# Reshaping a minibinder against a bacterial putative acetyltransferase

The starting design is a 63-residue minibinder that lays its second strand alongside a strand of its target, a putative bacterial acetyltransferase.

Target sequence: MVIHIIKHAEGAPGLRLLGLGPGLLPSDGLKKLQNLFNRNAFWAKDRDLKSIRKMLANSSGVISIWKNKEIIGFGRVTTDCSYRAVIWDVIVEKQYQGSGIGKLVIAEILKMKKLRQICKIYVMTTNQKDFYLQMGFKLEENQYLMIKE

Starting design: NIKIIKIFFKKKLSEETAEDIAEKLEDTGEVDVDTIISPKRISLEIYPKKKNVVIILEFPKEN

This is the structural model for those sequences.
């Protein structure tokens, strides 16, 4: 079985507008992505398809990993292309967790040319600290994360 | 009603070159480009912004 890495155009128009994965079959690509979120991402459950389209449209970079017409990995990044970037929603299908798919998503994001001049690339994680440390991220000790609700 | 045009090339393409081509195509302002990478092949899926056409350029992968 063969995996496909899709380095999407900005805003992921093929996936967002056409629901396409590799091989260009019309598919339920957004529904498949929604299901990946629902099964594997406690922070991303119950995102409706309209909101997922909007999320993709506003993402500067999107990586998806596919096997047998199913999405098994995903990650996105937002950036001003100059100073800062934030990685969001790194998700791997449960049966493929620990097999290097998450590492592949991060590696493909970090290789994006639009991120080469970025001073700092941020990620926030609840329970994957060691994974990101192994990928070369470090704990930020000089800034606070502030939220408004 | 989306027309798909697929062109197969014999010339091998590296991942870096595919990214450069995608960037140059996007720099025209007329298309969006997805790059699909598999063990043996690289495809550029080209979406013109104002037309219902997808153009696929498929290459053997250079390793």
């Amino acid at each position: 079985m063969v995996i496909h890495i899709i380095k999407h155009a900005e805003g992921a128009p093929g996936l967002r507008l056409l629901g396409l994965g590799p091989g260009l079959l019309p598919s339920d690509g957004l529904k498949k992505l929604q299901n990946l979120f629902n099964r594997n991402a406690f922070w991303a459950k119950d995102r409706d398809l309209k909101s997922i389209r909007k999320m993709l449209a506003n993402s500067s970079g999107v990586i998806s990993i596919w096997k047998n017409k199913e999405i098994i990995g995903f990650g996105r990044v937002t950036t001003d292309c100059s100073y800062r970037a934030v990685i969001w929603d790194v998700i791997v299908e449960k049966q493929y967790q620990g097999s290097g798919i998450g590492k592949l998503v991060i590696a493909e994001i970090l290789k994006m040319k639009k991120l080469r001049q970025i001073c700092k690339i941020y990620v926030m994680t609840t329970n994957q600290k060691d994974f990101y440390l192994q990928m070369g991220f470090k704990l930020e000790e000089n800034q606070y994360l502030m939220i408004k609700e | 009603n989306i027309k798909i045009i697929k062109i197969f090339f014999k010339k091998k393409l590296s991942e870096e070159t595919a990214e450069d081509i995608a960037e140059k195509l996007e720099d025209t302002g007329e298309v969006d480009v997805d790059t699909i990478i598999s063990p043996k092949r690289i495809s550029l899926e080209i979406y013109p912004k104002k037309k219902n056409v997808v153009i696929i350029l498929e290459f053997p992968k250079e390793n």

Binder Val33, Thr35 and Ile37 form backbone hydrogen bonds with target Ala9, Lys7 and Ile5. The binder's first helix offers acidic side chains to target lysines, while its sheet meets a target loop bearing Leu18, Leu20 and Leu24. All structures and effects on binding described here come from computation, not experiment. Changes are always to the binder.

## The paired strand and the charged helix

Binder Thr35 pairs with target Lys7 through the backbone, so what does T35I do? It is predicted to be harmless but no improvement, and is not kept. Ile35 makes the same hydrogen bond, which needs no particular side chain, and binder Glu15 gains a salt bridge to target Lys7.

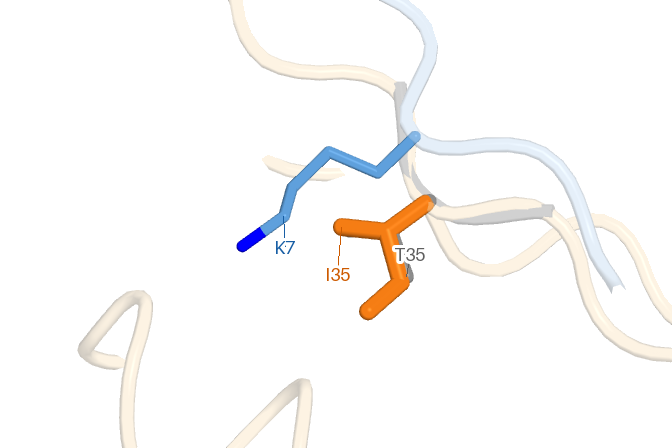
T35I beside target Lys7, with the old side chain gray, the new one orange and target residues blue. Only one of the repeated predictions is pictured each time, with dashes for its possible hydrogen bonds; the text goes by what most predictions agree on, which may be fewer bonds.

What about D20E, which lengthens an acid bridged to target Lys113? Predicted affinity is about the same, and Asp20 stays. Glu20 holds no lasting contact, so this bridge may be dispensable, perhaps because binder Glu23 reaches the same lysine.

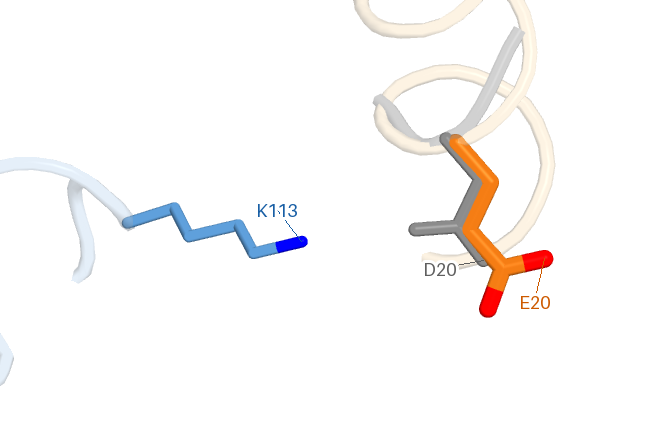
D20E with target Lys113.

How do I4Y and D34E fare, when Ile4 touches target Leu24, and Asp34 lies against target Ile6 and His8 while hydrogen bonding to the Ala9 backbone? The design is a far poorer predicted binder. It cannot be placed reliably on the target. A longer acid may misplace the hydrogen bond, but the bulky tyrosine could also be responsible.

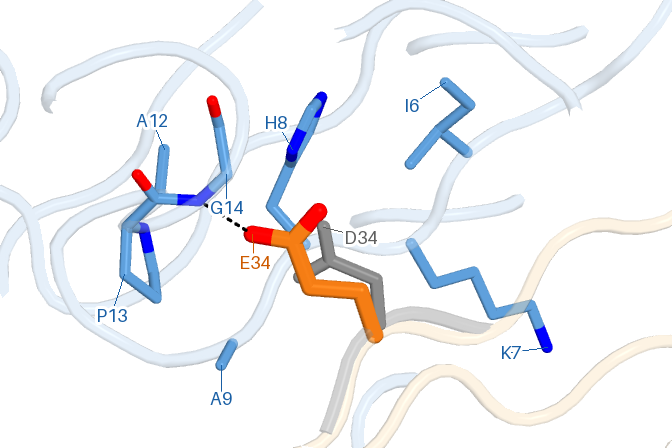
D34E among target Ile6, His8, Ala9 and Pro13.

Binder Glu15 bridges to target Lys111 but sits near the like-charged target Glu108, so what follows from E15F? Predicted affinity is lower. Phe15 only grazes those residues, and binder Ile37 loses contact with target Lys7. The salt bridge seems worth more than relief from the repulsion.

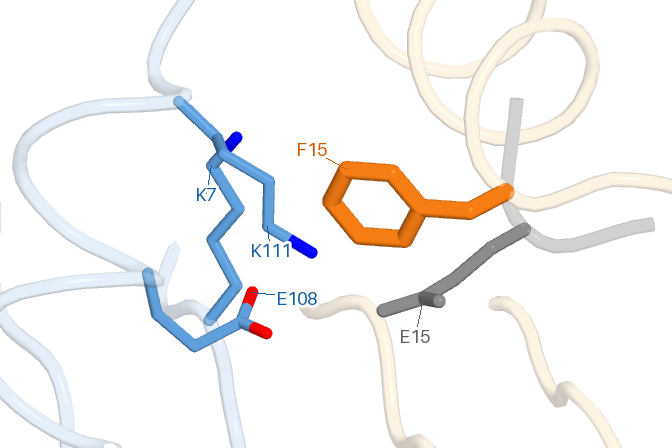
E15F near target Lys7, Glu108 and Lys111.

What happens when I36V trims a side chain resting on target His4 and Ile6? The change is predicted to be helpful and gives a new running best. Val36 keeps both contacts and adds target Pro22, suggesting that the smaller branched group lets the surfaces settle together.

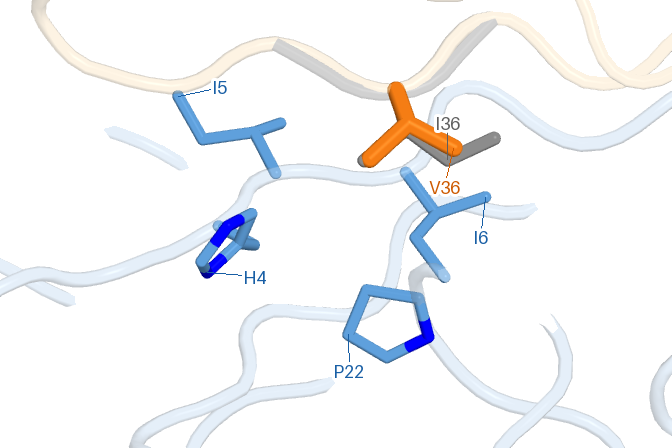
I36V with target His4, Ile6 and Pro22.

## The sheet face and its surroundings

Binder Ser38 touches target His4, Glu45 hydrogen bonds to the target Gly23 backbone, Tyr47 covers target Gly14, Leu18 and Leu20, and Val54 meets target Leu24. What comes of combining S38G, E45I, Y47F and V54I? The design is superior by the score, and all four changes are carried forward. Ile45 lies against target Leu24, Phe47 retains target Gly14 and Leu20, and binder Pro39 reaches target His4, while Gly38 and Ile54 make only glancing contact. A less polar face plausibly suits the leucine-rich loop, though no single change can be credited.

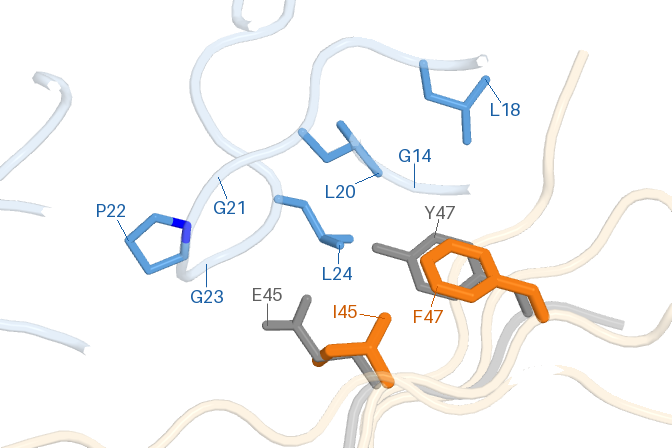
Y47F and E45I facing target Gly14, Leu20, Gly23 and Leu24.

What if I2L and E23D alter residues that touch target Leu18 and bridge to target Lys113, respectively? Predicted affinity holds level, and the running best stands. Leu2 has no stable partner, and Asp23 touches the lysine without a salt bridge, so neither original contact looks essential.

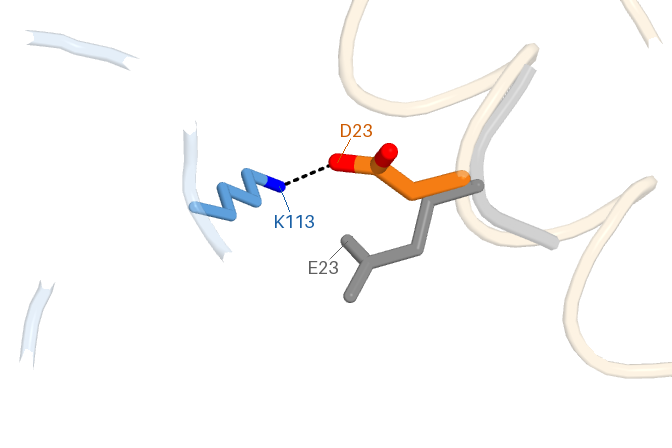
E23D beside target Lys113.

How does V36A affect the position nestled against target His4, Ile6 and Pro22? It is predicted to be harmful. Ala36 merely brushes target Ile5 and Ile6, and is probably too small to fill the space that valine occupies.

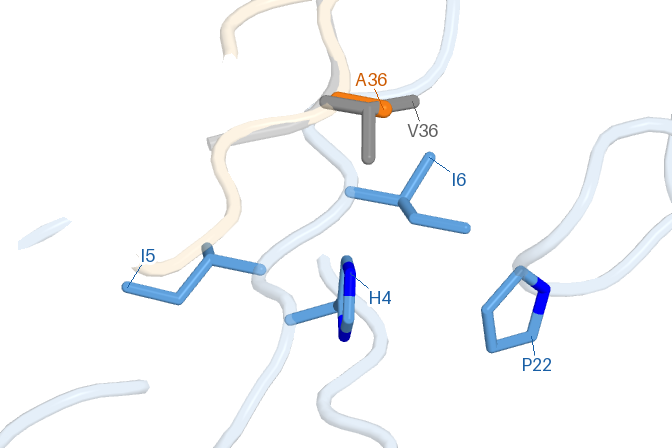
V36A with target His4, Ile5, Ile6 and Pro22.

Binder Asp32 rests against target Ala9 and Pro13, so what does D32V bring? Predicted affinity is far lower. No dependable binding arrangement emerges, leaving no contacts to explain the drop. Valine's branching close to the backbone may fit poorly here.

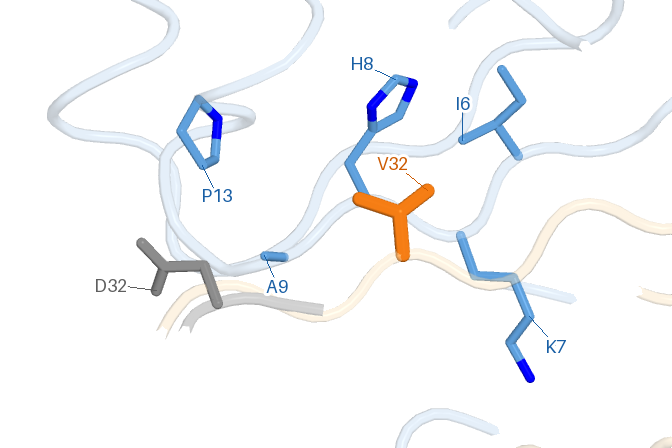
D32V laid onto the earlier design's pose, near target Ala9 and Pro13.

Binder Ile2 touches target Leu18, Asp34 target Ile6, His8 and Ala9, Val36 target His4, Ile6 and Pro22, and Phe47 target Gly14 and Leu20. What do I2A, D34S, V36W and F47Y do together? The design is far inferior by the score. Ala2 loses contact, and Ser34 keeps its hydrogen bond but leaves target Ile6. Trp36 hydrogen bonds to target His4 and spreads to target Gly23 and Leu24, while Tyr47 bonds to the target Gly14 backbone. Binder Asp32 and Ile37 both lose packing, so tryptophan may crowd the strand, though its effect is not isolated.

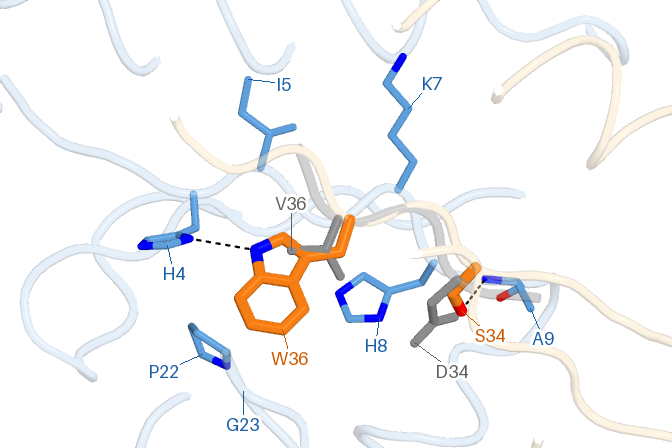
V36W and D34S with target His4, His8, Ala9 and Pro22.

What about V33E with D34E, where both old residues hydrogen bond to target Ala9 and Asp34 also touches target Ile6 and His8? The pair is predicted to be very harmful. The binder finds no trustworthy position. Both designs containing Glu34 behave this way, which casts suspicion on the longer acid, although neither tests it alone.

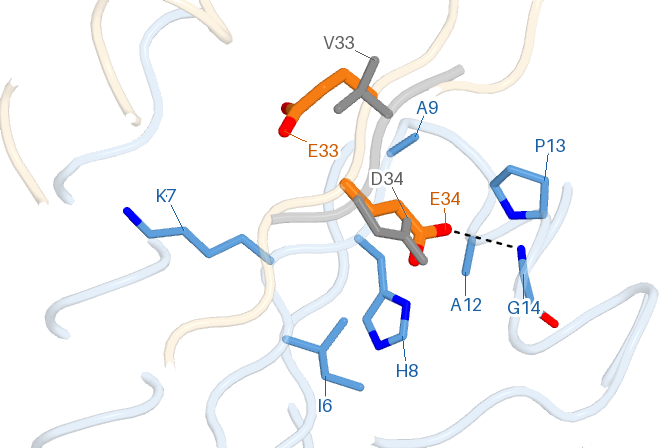
D34E and V33E near target Ile6, His8 and Ala9.

## The strand's ends and the region around target Lys7

Binder Glu19 bridges to target Lys7 near target Glu108, and Asp32 touches target Ala9 and Pro13. How do E19R and D32M fare? Together they are predicted to be harmless, and neither is kept. Arg19 pairs with target Glu108 but approaches target Lys111, and Met32 touches only target Pro13. Binder Asp20 and Glu23 release target Lys113, while binder Glu23, Glu26 and Asp27 pair with target Arg116, Lys7 and Lys113, respectively. These gains and losses may cancel.

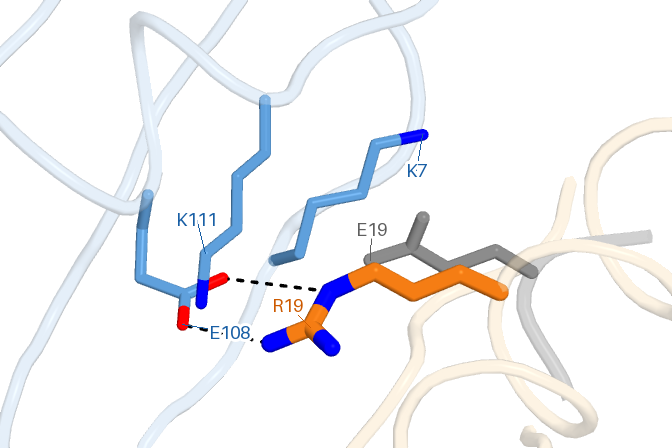
E19R among target Lys7, Glu108 and Lys111.

What if D32K replaces that same aspartate while T35G strips the side chain from the backbone partner of target Lys7? The result is a poorer predicted binder. Lys32 touches target Ala9 and Gly35 keeps its hydrogen bond, but binder Val33 loses its bond to target Ala9 and Ile37 leaves target Lys7. Flexible glycine may loosen the strand, and the lysine may contribute too.

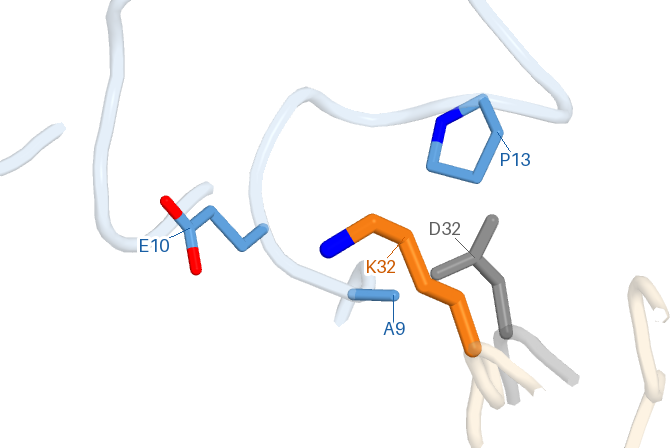
D32K near target Ala9, Glu10 and Pro13.

Binder Gly38 only skims target Ile3 and His4, so what does G38Y do? Predicted affinity is lower. Tyr38 leans on target His4 while binder Pro39 loses that contact, and binder Phe47 gains target Leu18. The loop may prefer glycine's small size or backbone freedom.

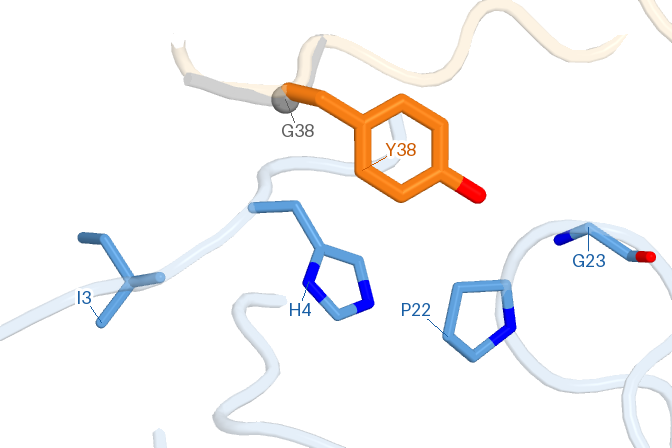
G38Y with target Ile3, His4 and Pro22.

How do I4V and I37W fare, given that Ile4 touches target Leu24, and Ile37 pairs with target Ile5 and rests on target Lys7? They are predicted to be strongly harmful. Val4 falls out of contact, while Trp37 keeps the backbone bond but shifts its packing to target Ile5. Either lost contact could matter, and binder Glu15 parting from target Glu108 does not compensate.

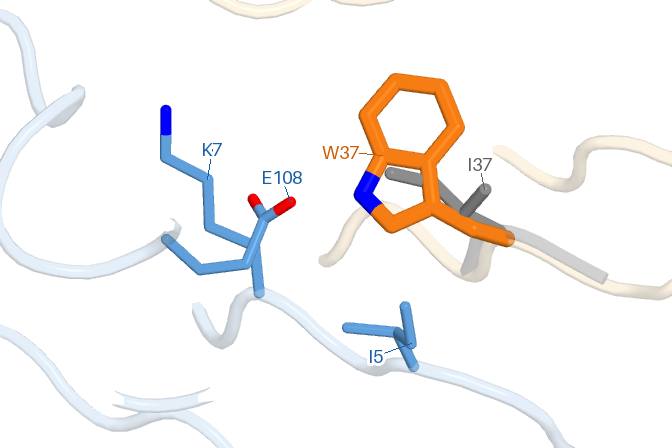
I37W beside target Ile5, Lys7 and Glu108.

What happens when E19D and T35I alter two partners of target Lys7, one a salt bridge near target Glu108 and the other a backbone pairing? The design is a better predicted binder and becomes the running best. Asp19 keeps the bridge without the nearby like charge, Ile35 adds packing against the lysine, and binder Glu15 bridges to it too. Since T35I alone is neutral in the starting design, the gain may come from the shorter acid, the combination or the intervening changes.

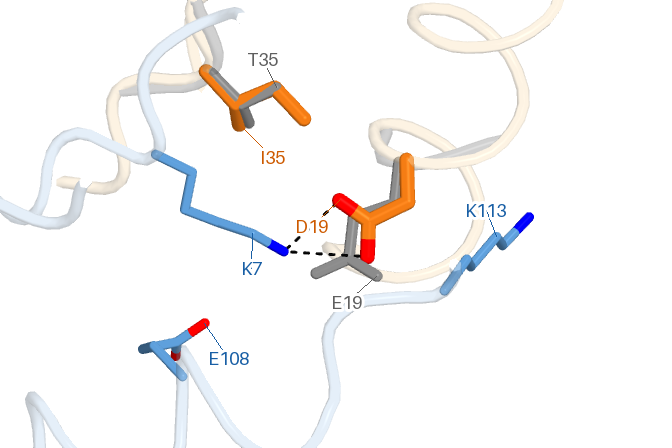
E19D and T35I with target Lys7, Glu108 and Lys113.

With Ile35 against target Lys7 and Phe47 over target Gly14 and Leu20, what do I35Y and F47Y bring? Predicted affinity is much lower. Tyr35 adds a hydrogen bond to the lysine, but binder Glu15 loses its bridge there. Tyr47 leaves target Leu20, Val36 leaves target Pro22, and Ile45 replaces Ile4 against target Leu24. The two larger side chains may together shift the sheet.

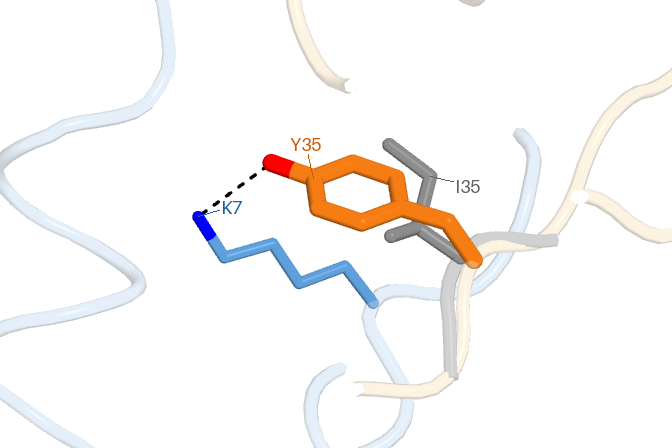
I35Y beside target Lys7.

What about P39E and P48F, when Pro39 touches target Val2 and Pro48 has no regular partner? The design is about equal by the score and is not kept. Glu39 grazes target Val2 and Ile3, and Phe48 stays out of contact, suggesting that both positions are peripheral.

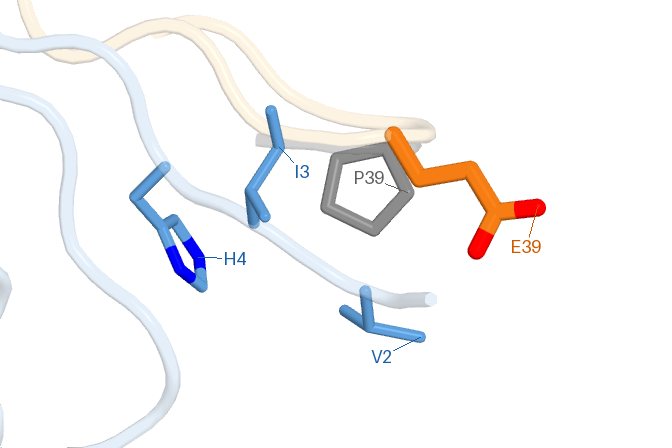
P39E near target Val2, Ile3 and His4.

Binder Val33 pairs with the backbone of target Ala9, so how does V33Y fare? It makes a far poorer predicted binder. Tyr33 keeps the bond and takes over packing against that alanine from binder Asp32. Binder Asp34 gains a hydrogen bond to target His8, but Glu26 approaches the like-charged target Glu10, and Ile4 yields target Leu24 to Ile45. The ring probably disturbs how the whole binder sits.

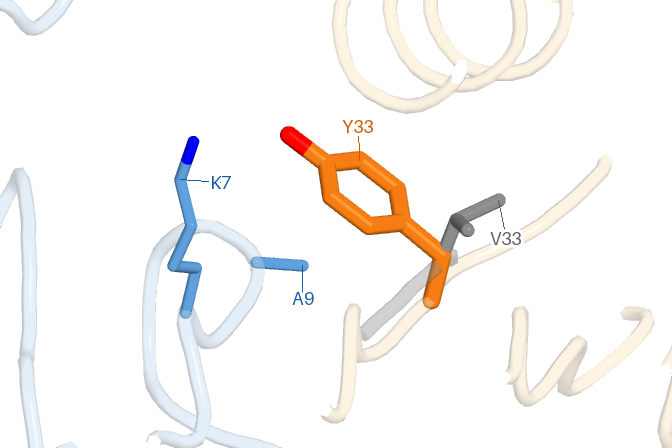
V33Y with target Lys7 and Ala9.

## The whole interface

The best design overall carries E19D, T35I, I36V, S38G, E45I, Y47F and V54I. Its predicted affinity is far higher than the starting design's, and its interface is modelled with confidence.

Final sequence: NIKIIKIFFKKKLSEETADDIAEKLEDTGEVDVDIVIGPKRISLIIFPKKKNVIIILEFPKEN

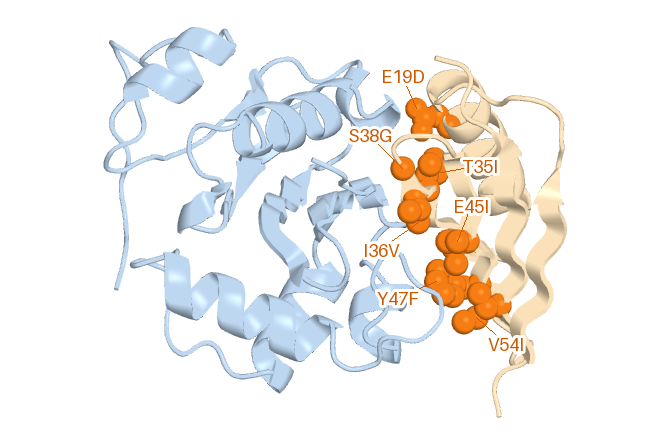
The final complex, with the target pale blue, the binder pale orange and side chains that differ from the start as orange spheres.

What does this target want from a binder? The predictions favor a strand whose positions 33, 35 and 37 pair with target Ala9, Lys7 and Ile5 and carry valine or isoleucine. They favor a short acid at 34, and valine over isoleucine or alanine at 36. Aspartate suits 32, although methionine is tolerated in one combination, and glycine suits the loop at 38.

Around that strand, they favor acids at binder positions 15 and 19 to meet target Lys7 and Lys111, and a nonpolar face, including Ile4, Phe47 and Ile56, against the target's leucine-rich loop. Binder positions 2, 20, 23, 39 and 48 appear more forgiving.

The predictions disfavor valine at 32 and the aromatic rings tried at 15, 33 and 38. With less certainty, because those changes come in combinations, they also disfavor glutamate at 34, large rings at 35 to 37 and a return to tyrosine at 47.